How does a small protein grip a surface where oily side chains sit among charged ones? This site on the transcription elongation factor GreA, from Bradyrhizobium genosp. SA-3, spans helices and an adjoining loop. A partner must cover hydrophobic groups without stranding the nearby charges away from water.

Target sequence: MNIRAHASSAEAAEIRMTKFPMTSAGHAALQGELSRRIRIERSDLVRRIRQAIADEPNLVENSEYQVALAEQSVNEARIADLESKLARAEVVHSRRHQGLSGPQVGWSGDDQEG

Starting minibinder, 88 residues: NSKEKSLKLFISQIKPNLNTMKRRAKNALETGIGLKEALSQVTWLLNDAEDIIKEYEKAAGVKVDDKEIEKKLKEVKELLEELKKEIQ

Here is the predicted structure of the unmutated complex.
Amino acid sequence: MNIRAHASSAEAAEIRMTKFPMTSAGHAALQGELSRRIRIERSDLVRRIRQAIADEPNLVENSEYQVALAEQSVNEARIADLESKLARAEVVHSRRHQGLSGPQVGWSGDDQEG
Amino acid sequence: NSKEKSLKLFISQIKPNLNTMKRRAKNALETGIGLKEALSQVTWLLNDAEDIIKEYEKAAGVKVDDKEIEKKLKEVKELLEELKKEIQ
């Protein structure tokens, strides 16, 4: 019998408060993706939606509009996700400040104190 | 009719975008984090929504006369004014 705990709003809230450790390169990569999705992809989708409306105002029969709107929804969701991660990002420089190995192999087992 | 169905589809597609704008602005106001980014992005999205409404009205020959959309537009604009005050 498998009783799964449904991940509800409480689990989602804890995930939002969780810091996201990442390298400086990883942080820059996320910033670059966010910038591209806002400056390029969002603008392109807006232009496509406006052109689709101009081409066929009966939106029920307008597959170009519906496809572009679905792509916009995906892009905006990714933007929101990136913004959340970047707001909680913790950039780590373990090679420069923590020597060769910050995390130790036995780290996860060190909490035993009977 | 087809105009009525198209209008209902348009309205149902705009409302979630307005709700997202409200949520982004409220989160920034509540946390104090990302106020300038929220102001910039919500302003851009609101202008886009208003422009798309006008473009649809022109192309379809209808009015988007929906009280819930008018209320949400007003609420987003009020949140934008609050963001501006917090940044100053």
């Amino acid at each position: 019998m498998n009783i799964r705990a449904h991940a509800s709003s409480a689990e989602a809230a804890e995930i939002r408060m969780t810091k996201f450790p990442m390298t400086s390169a990883g942080h820059a990569a996320l910033q670059g993706e966010l910038s591209r999705r806002i400056r390029i992809e969002r603008s392109d989708l807006v232009r496509r939606i406006r052109q689709a409306i101009a081409d066929e105002p009966n939106l029920v029969e307008n597959s170009e509009y519906q496809v572009a709107l679905a792509e916009q929804s995906v892009n905006e969701a990714r933007i929101a996700d990136l913004e959340s991660k970047l707001a909680r990002a913790e950039v780590v420089h373990s090679r420069r400040h923590q020597g060769l190995s910050g995390p130790q192999v036995g780290w996860s087992g060190d909490d035993q104190e009977g | 009719n087809s105009k009525e169905k198209s209008l209902k589809l348009f309205i149902s597609q705009i409302k979630p975008n307005l709700n997202t704008m409200k949520r982004r602005a409220k989160n920034a106001l509540e946390t104090g984090i990302g106020l300038k980014e929220a102001l910039s992005q919500v302003t851009w999205l609101l202008n886009d929504a208003e422009d798309i409404i006008k473009e649809y009205e022109k192309a379809a020959g209808v009015k988007v006369d929906d009280k819930e959309i008018e209320k949400k537009l007003k609420e987003v604009k009020e949140l934008l004014e609050e963001l501006k005050k917090e940044i100053q």

All structures and outcomes here come from a structure prediction model, not from measurement, and real binding may differ. Each mutant is compared with the parent sequence, the best design up to that point.

## Mutant 1: L9N

What happens when L9N puts a polar amide in the binder's first helix?

Prediction: The predicted affinity decreases sharply. L9 rests against target L59 and V60, which asparagine only grazes, so this patch probably needs a hydrophobic partner. Binder R24 also loses its hydrogen bond to the backbone of target E76.

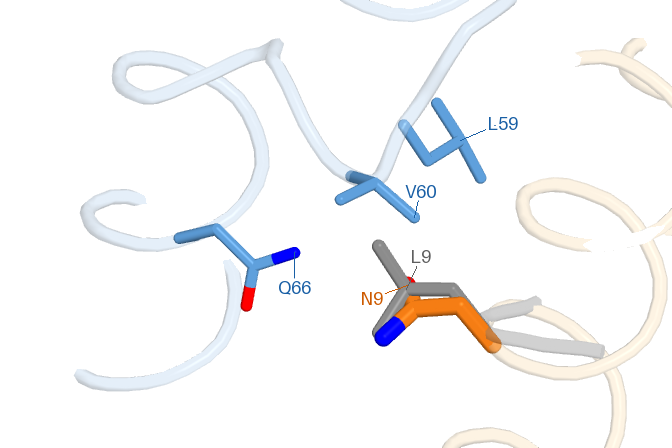
L9N near target L59, V60 and Q66, with the old binder overlaid on the new pose (old side chain gray, new orange, target residues blue). The close-ups each come from a single predicted structure, whose polar contacts are dashed; the discussion ignores those that don't recur across predictions.

## Mutant 2: S6I+L45Y+D51F

How does the binder respond to S6I+L45Y+D51F, which adds bulk to both interface helices?

Prediction: There is a large decrease in predicted affinity, and the binder docks differently. S6 gives up hydrogen bonds to the target loop, L45 its contact with target R42, and D51 its salt bridge to target R50. I6 now meets target V67, Y45 target P103 and W107, and F51 target A77, R78 and D81. No single mutation can be blamed.

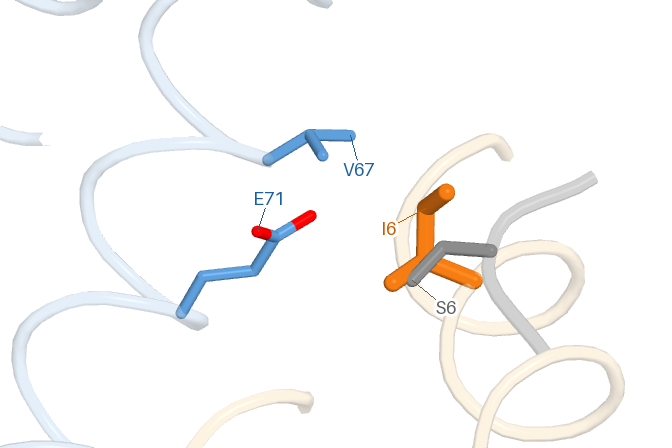
S6I near target V67 and E71, with the old binder overlaid on the new pose.

## Mutant 3: A59Y

What does an aromatic ring do late in the second helix, with A59Y?

Prediction: The predicted affinity is essentially unchanged. Alanine touches target P57, whereas tyrosine lies against target I53 and A54, perhaps an even trade. Binder Q13 gains a hydrogen bond to target Y65, but the mutation is not kept.

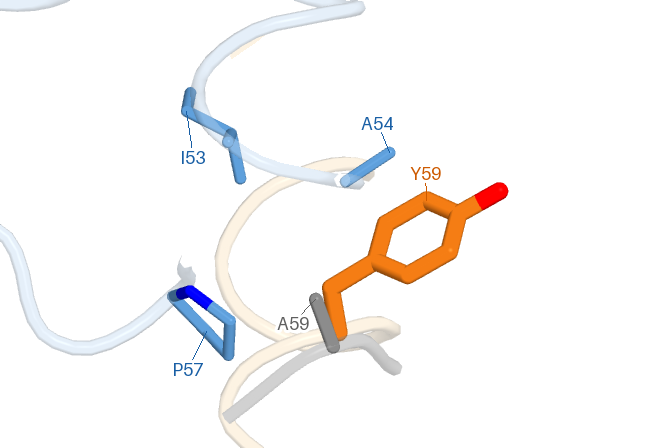
A59Y with target I53, A54 and P57.

## Mutant 4: K5R+F10M+L45M

K5R+F10M+L45M keeps one positive charge and two hydrophobic side chains. Does their shape matter?

Prediction: The predicted affinity decreases steeply. In the parent sequence, K5 skims target V60, F10 meets target L59, and L45 meets target R42. The mutant cannot be placed reliably, so its contacts cannot reveal the cause.

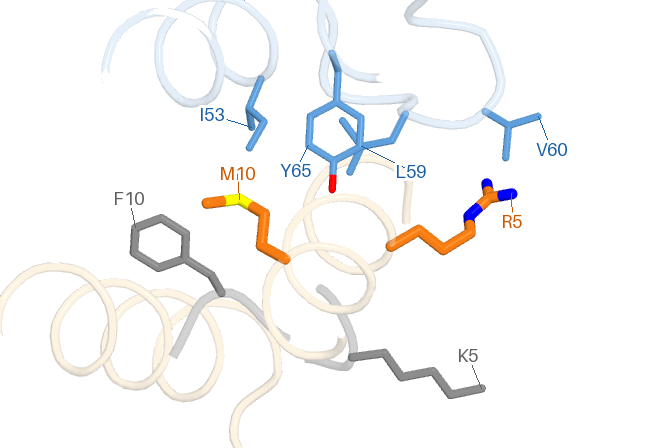
F10M and K5R with target I53, L59, V60 and Y65.

## Mutant 5: Q13M+D48Y+Y56R

What if Q13M+D48Y+Y56R redistributes polarity across the two helices?

Prediction: A large decrease in predicted affinity follows, and the pose becomes uncertain. Q13 originally touches target L69, D48 pairs with target R50, and Y56 covers target I53 and L59. Removing a salt bridge or putting a charge against hydrophobic residues could hurt, but the effects are not separated.

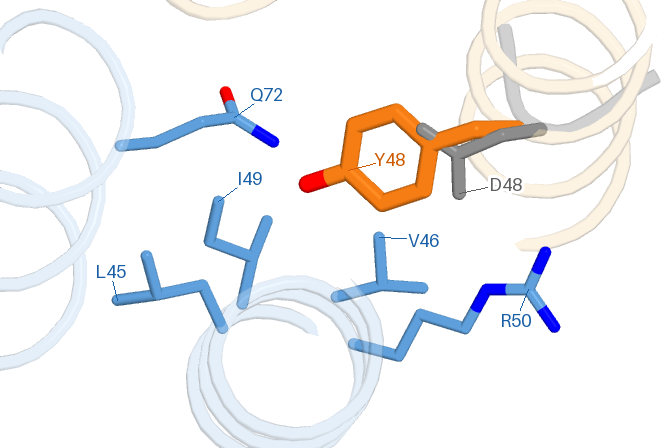
D48Y, overlaid on the earlier design's pose, with target L45, V46, I49, R50 and Q72.

## Mutant 6: S6Y

S6Y keeps a hydroxyl early in the first helix but mounts it on a ring. What follows?

Prediction: The predicted affinity decreases greatly. Serine sits against target N58 and hydrogen-bonds to the backbone of target P57 and L59. Tyrosine yields no dependable pose, plausibly because it is too large for so close an approach.

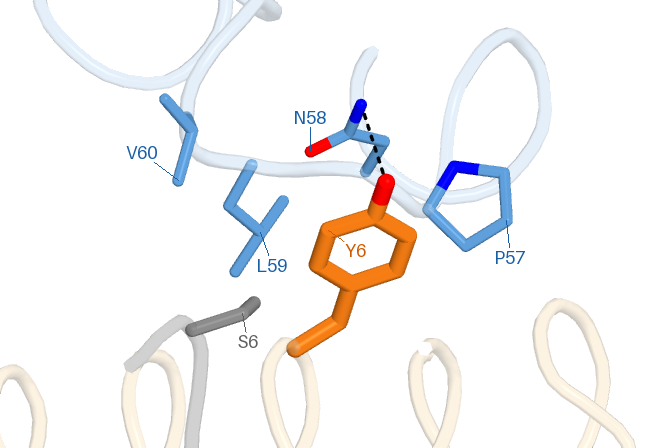
S6Y with target P57, N58, L59 and V60.

## Mutant 7: A60R

How does a long, charged side chain fare at the end of the second helix, in A60R?

Prediction: Here predicted affinity decreases. Alanine hardly reaches target P57, while arginine contacts both P57 and N58, and binder S2 gains a hydrogen bond to that asparagine. However, binder Y56 loses contact with target I53, which may outweigh the gains.

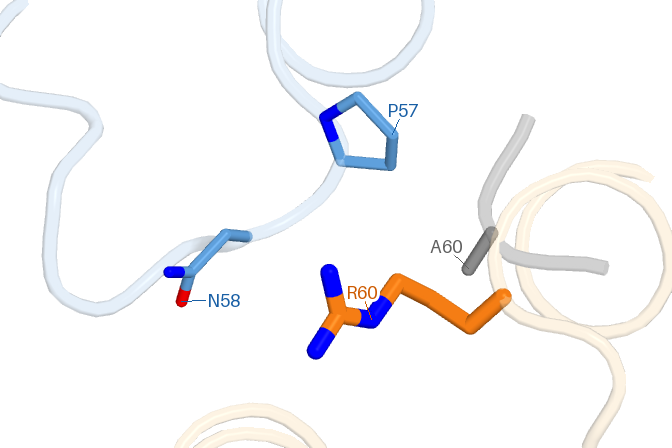
A60R with target P57 and N58.

## Mutant 8: S6L

What about a branched hydrophobic side chain at position 6, through S6L?

Prediction: The decrease in predicted affinity is large. Leucine touches target N58, L59 and V60, but its side chain cannot replace serine's hydrogen bonds. Farther off, binder Q41 loses its bond to target R42. Together with S6Y, this suggests that the loop needs a small, polar partner.

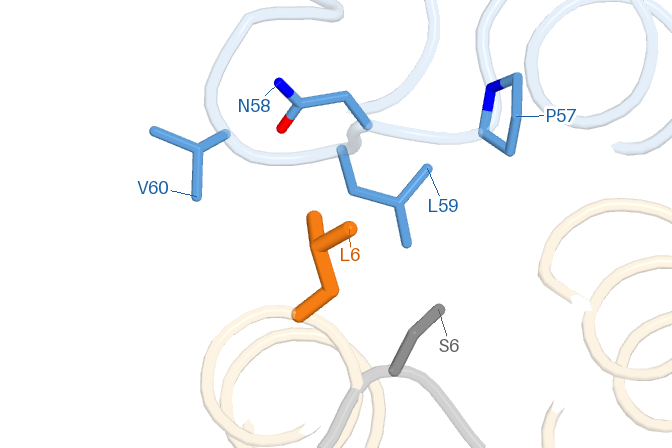
S6L with target P57, N58, L59 and V60.

## Mutant 9: R24E

What does reversing a charge in the first helix with R24E do?

Prediction: It decreases predicted affinity. R24 lies near the like charge of target R42, but forms a salt bridge and a backbone hydrogen bond with target E76. Glutamate loses both and approaches target E83, apparently exchanging one repulsion for another.

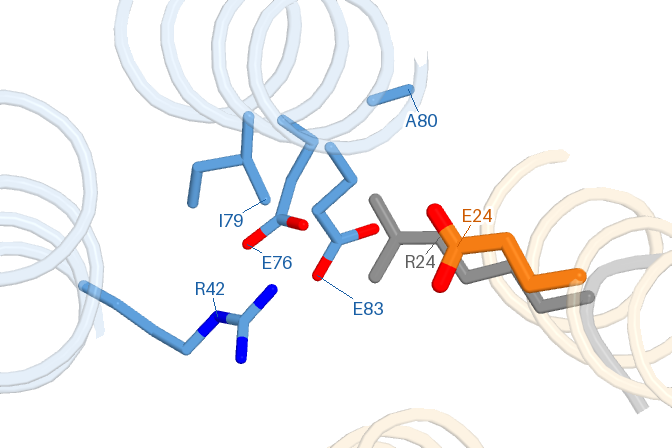
R24E with target R42, E76, I79, A80 and E83.

## Mutant 10: L45W

How does the second helix fare with the broad ring of L45W?

Prediction: The predicted affinity decreases. Tryptophan keeps leucine's contact with target R42 and adds target V46 and Q72, while binder R24 loses its bond to the backbone of target E76. A bulky ring may suit these partly polar surroundings poorly, even though it touches more.

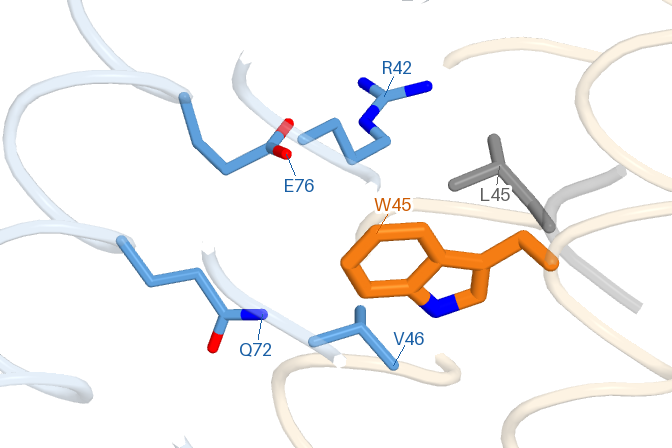
L45W with target R42, V46, Q72 and E76.

## Mutant 11: K5F+S6L+I52E

K5F+S6L+I52E makes the first helix oilier and the second more acidic. Which way does it go?

Prediction: The predicted affinity decreases sharply, with no trustworthy pose. S6L is already costly alone. The effects of replacing K5, near target V60, and I52, against target R50, remain unresolved.

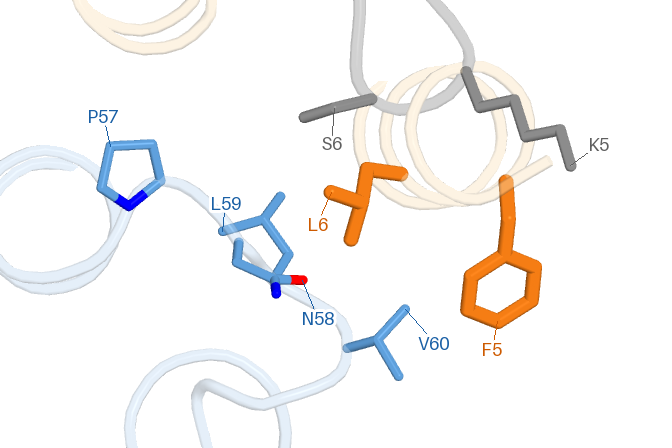
S6L and K5F with target P57, N58, L59 and V60.

## Mutant 12: E50F

What happens when E50F swaps an acid for an aromatic ring in the binder's second helix?

Prediction: The predicted affinity increases, and this mutant becomes the parent sequence. Neither side chain touches the target steadily, so the effect is presumably indirect. Binder Q13, I52 and E55 gain contacts with target Y65, V46 and I53, respectively. Others disappear, including the salt bridge from binder D48 to target R50 and the bond from binder R24 to the backbone of target E76. The contacts do not clearly explain the gain.

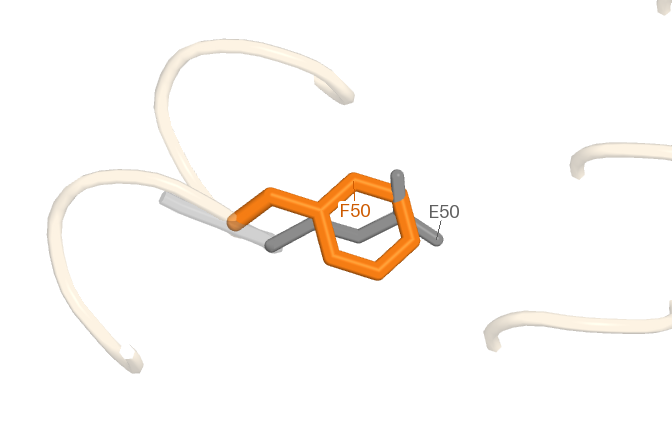
E50F, with no target residue near enough to draw.

## Mutant 13: Q13L+L45Y+E55D

With E50F in place, what does Q13L+L45Y+E55D do across the two helices?

Prediction: It greatly decreases predicted affinity. L13 still touches target Y65 and L69 but loses glutamine's hydrogen bonds to target Y65 and Q66. Y45 lacks leucine's contact with target R42. The shorter D55 keeps the salt bridge to target R50 but no longer reaches target I53. Any of these losses may contribute.

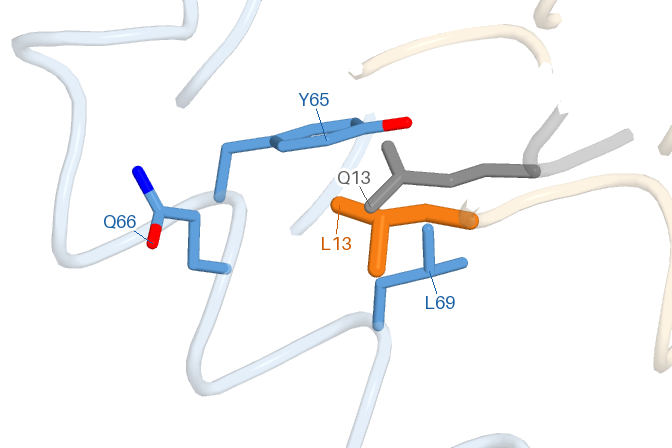
Q13L with target Y65, Q66 and L69.

## Mutant 14: F10L+Q13H+L45Q

And F10L+Q13H+L45Q, which brings in a smaller hydrophobic group, a polar ring and an amide?

Prediction: An increase in predicted affinity makes this the parent sequence. L10 preserves phenylalanine's contact with target L59. H13 keeps the hydrogen bond to target Y65, bonds to target Q72 instead of Q66, and adds packing against target I49. Q45 still lies along target R42 and now hydrogen-bonds to target E76. Combining packing with hydrogen bonding plausibly suits this mixed surface, though the credit belongs to the set.

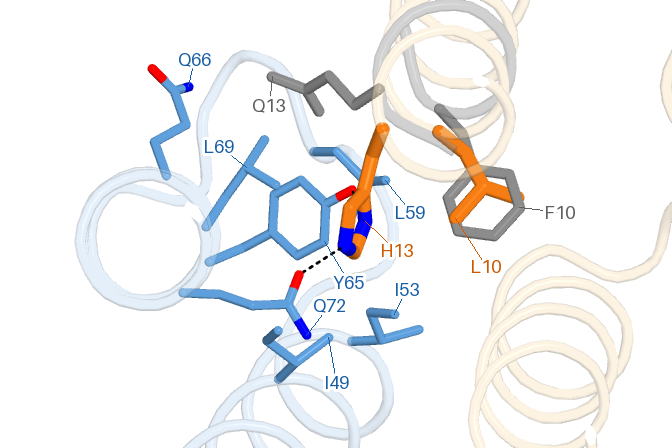
Q13H and F10L with target I49, I53, L59, Y65, Q66, L69 and Q72.

## Mutant 15: S2Q

What comes of lengthening a polar side chain at the binder's beginning, with S2Q?

Prediction: The predicted affinity holds steady, and the parent sequence stays. Serine brushes target N58. Glutamine also approaches target V60 and E61, but all these contacts are marginal.

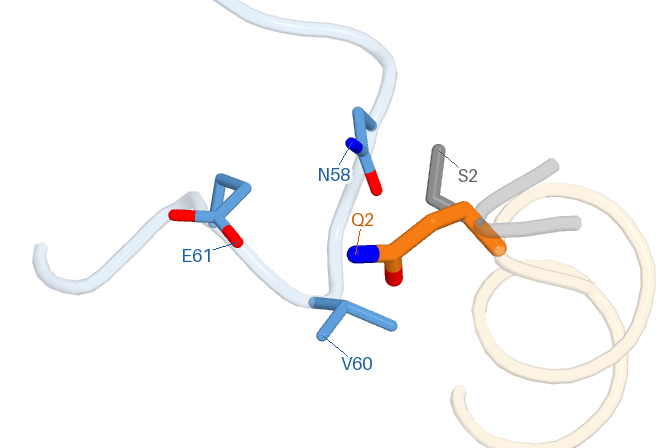
S2Q with target N58, V60 and E61.

## Mutant 16: K36E

What does K36E, a charge reversal in the second helix, bring?

Prediction: There is no appreciable change in predicted affinity, and the mutation is dropped. Neither residue has a lasting target contact, which probably explains the indifference.

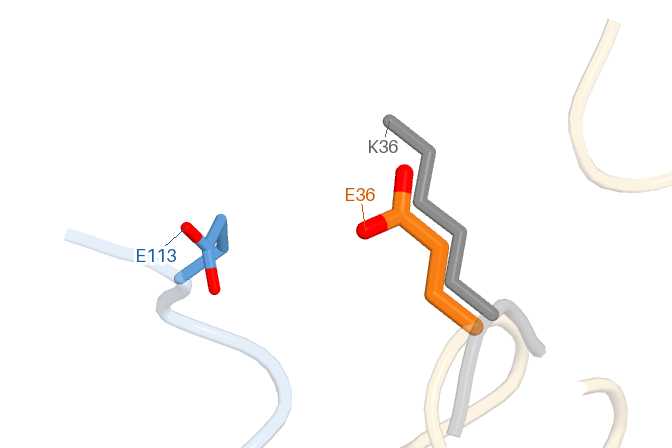
K36E with target E113.

## Mutant 17: S2Q+R24K+D65E

How does S2Q+R24K+D65E fare, altering side chains while conserving every charge?

Prediction: The predicted affinity stays level, so none is kept. Like R24 in the current parent sequence, K24 forms a salt bridge with target E83 while lying near target R42. Q2 remains peripheral, and binder loop position 65 has no stable target contact either way.

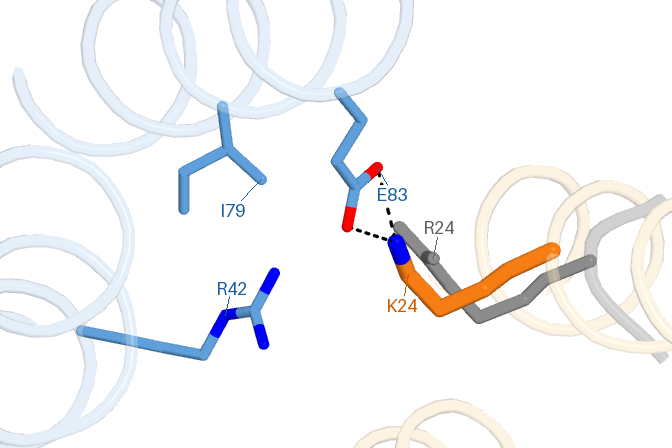
R24K with target R42, I79 and E83.

## Mutant 18: S2Q+N17L+K54E

What about S2Q+N17L+K54E, which includes a new leucine in the first helix and an acid in the second?

Prediction: It leaves predicted affinity about the same and is not adopted. L17 replaces a hydrogen bond to target Q72 with packing, which may compensate. Q2 settles against target N58, and binder position 54 stays out of steady contact.

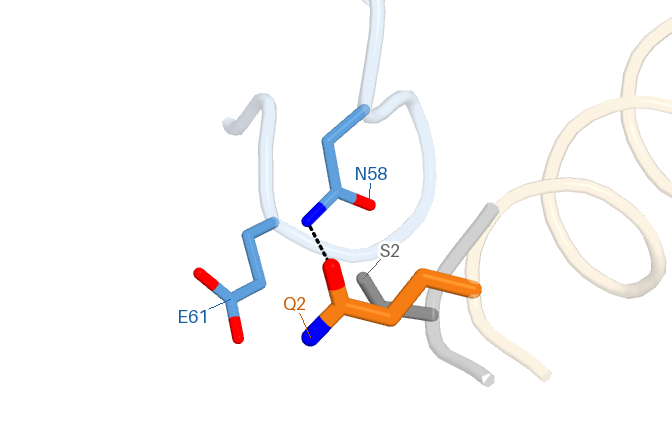
S2Q with target N58 and E61.

## Mutant 19: L9F

What happens when L9F enlarges a hydrophobic side chain in the first helix?

Prediction: The predicted affinity barely moves, and leucine stays. L9 now contacts target L59 and Y65, and phenylalanine adds target V60, Q66 and L69. Taken with L9N, this suggests that hydrophobic character matters more here than extra reach.

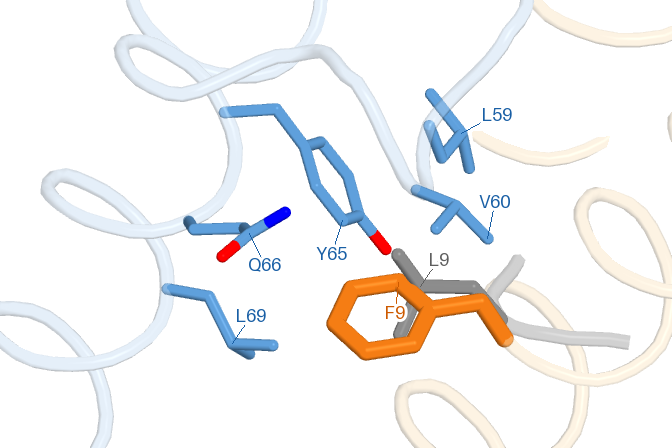
L9F with target L59, V60, Y65, Q66 and L69.

## What this target wants

The best design overall carries F10L+Q13H+L45Q+E50F, with a confidently modelled interface and higher predicted affinity than the start.

Final sequence: NSKEKSLKLLISHIKPNLNTMKRRAKNALETGIGLKEALSQVTWQLNDAFDIIKEYEKAAGVKVDDKEIEKKLKEVKELLEELKKEIQ

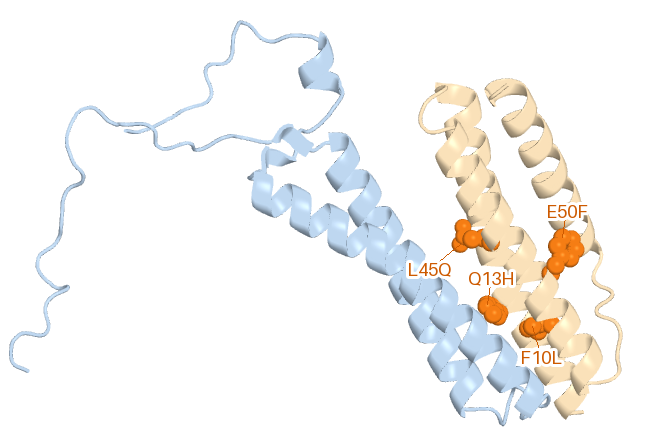
The final complex, with the target pale blue, the binder pale orange and side chains that differ from the start as orange spheres.

At the target's loop, the predictions favor a small hydrogen-bonding serine at binder position 6, with hydrophobic residues at 9, 10 and 56 around target L59. Along the target's helices, they favor side chains that both pack and hydrogen-bond: binder H13 against target Y65 and Q72, and binder Q45 between target R42 and E76, though these are tested only together with L10.

The favored design also keeps a positive charge at binder position 24 near target E83, an amide at 41 bonding to target R42 and E83, and acids at 51 and 55 facing target R50. Binder I52 covers target V46 and I49, while binder F50 helps for reasons that remain unclear.

The predictions argue against bulk at binder position 6, a small polar residue at 9, an acid at 24, large aromatic rings at 45 and arginine at 60. They favor matching each patch's chemistry over simply touching more of the target.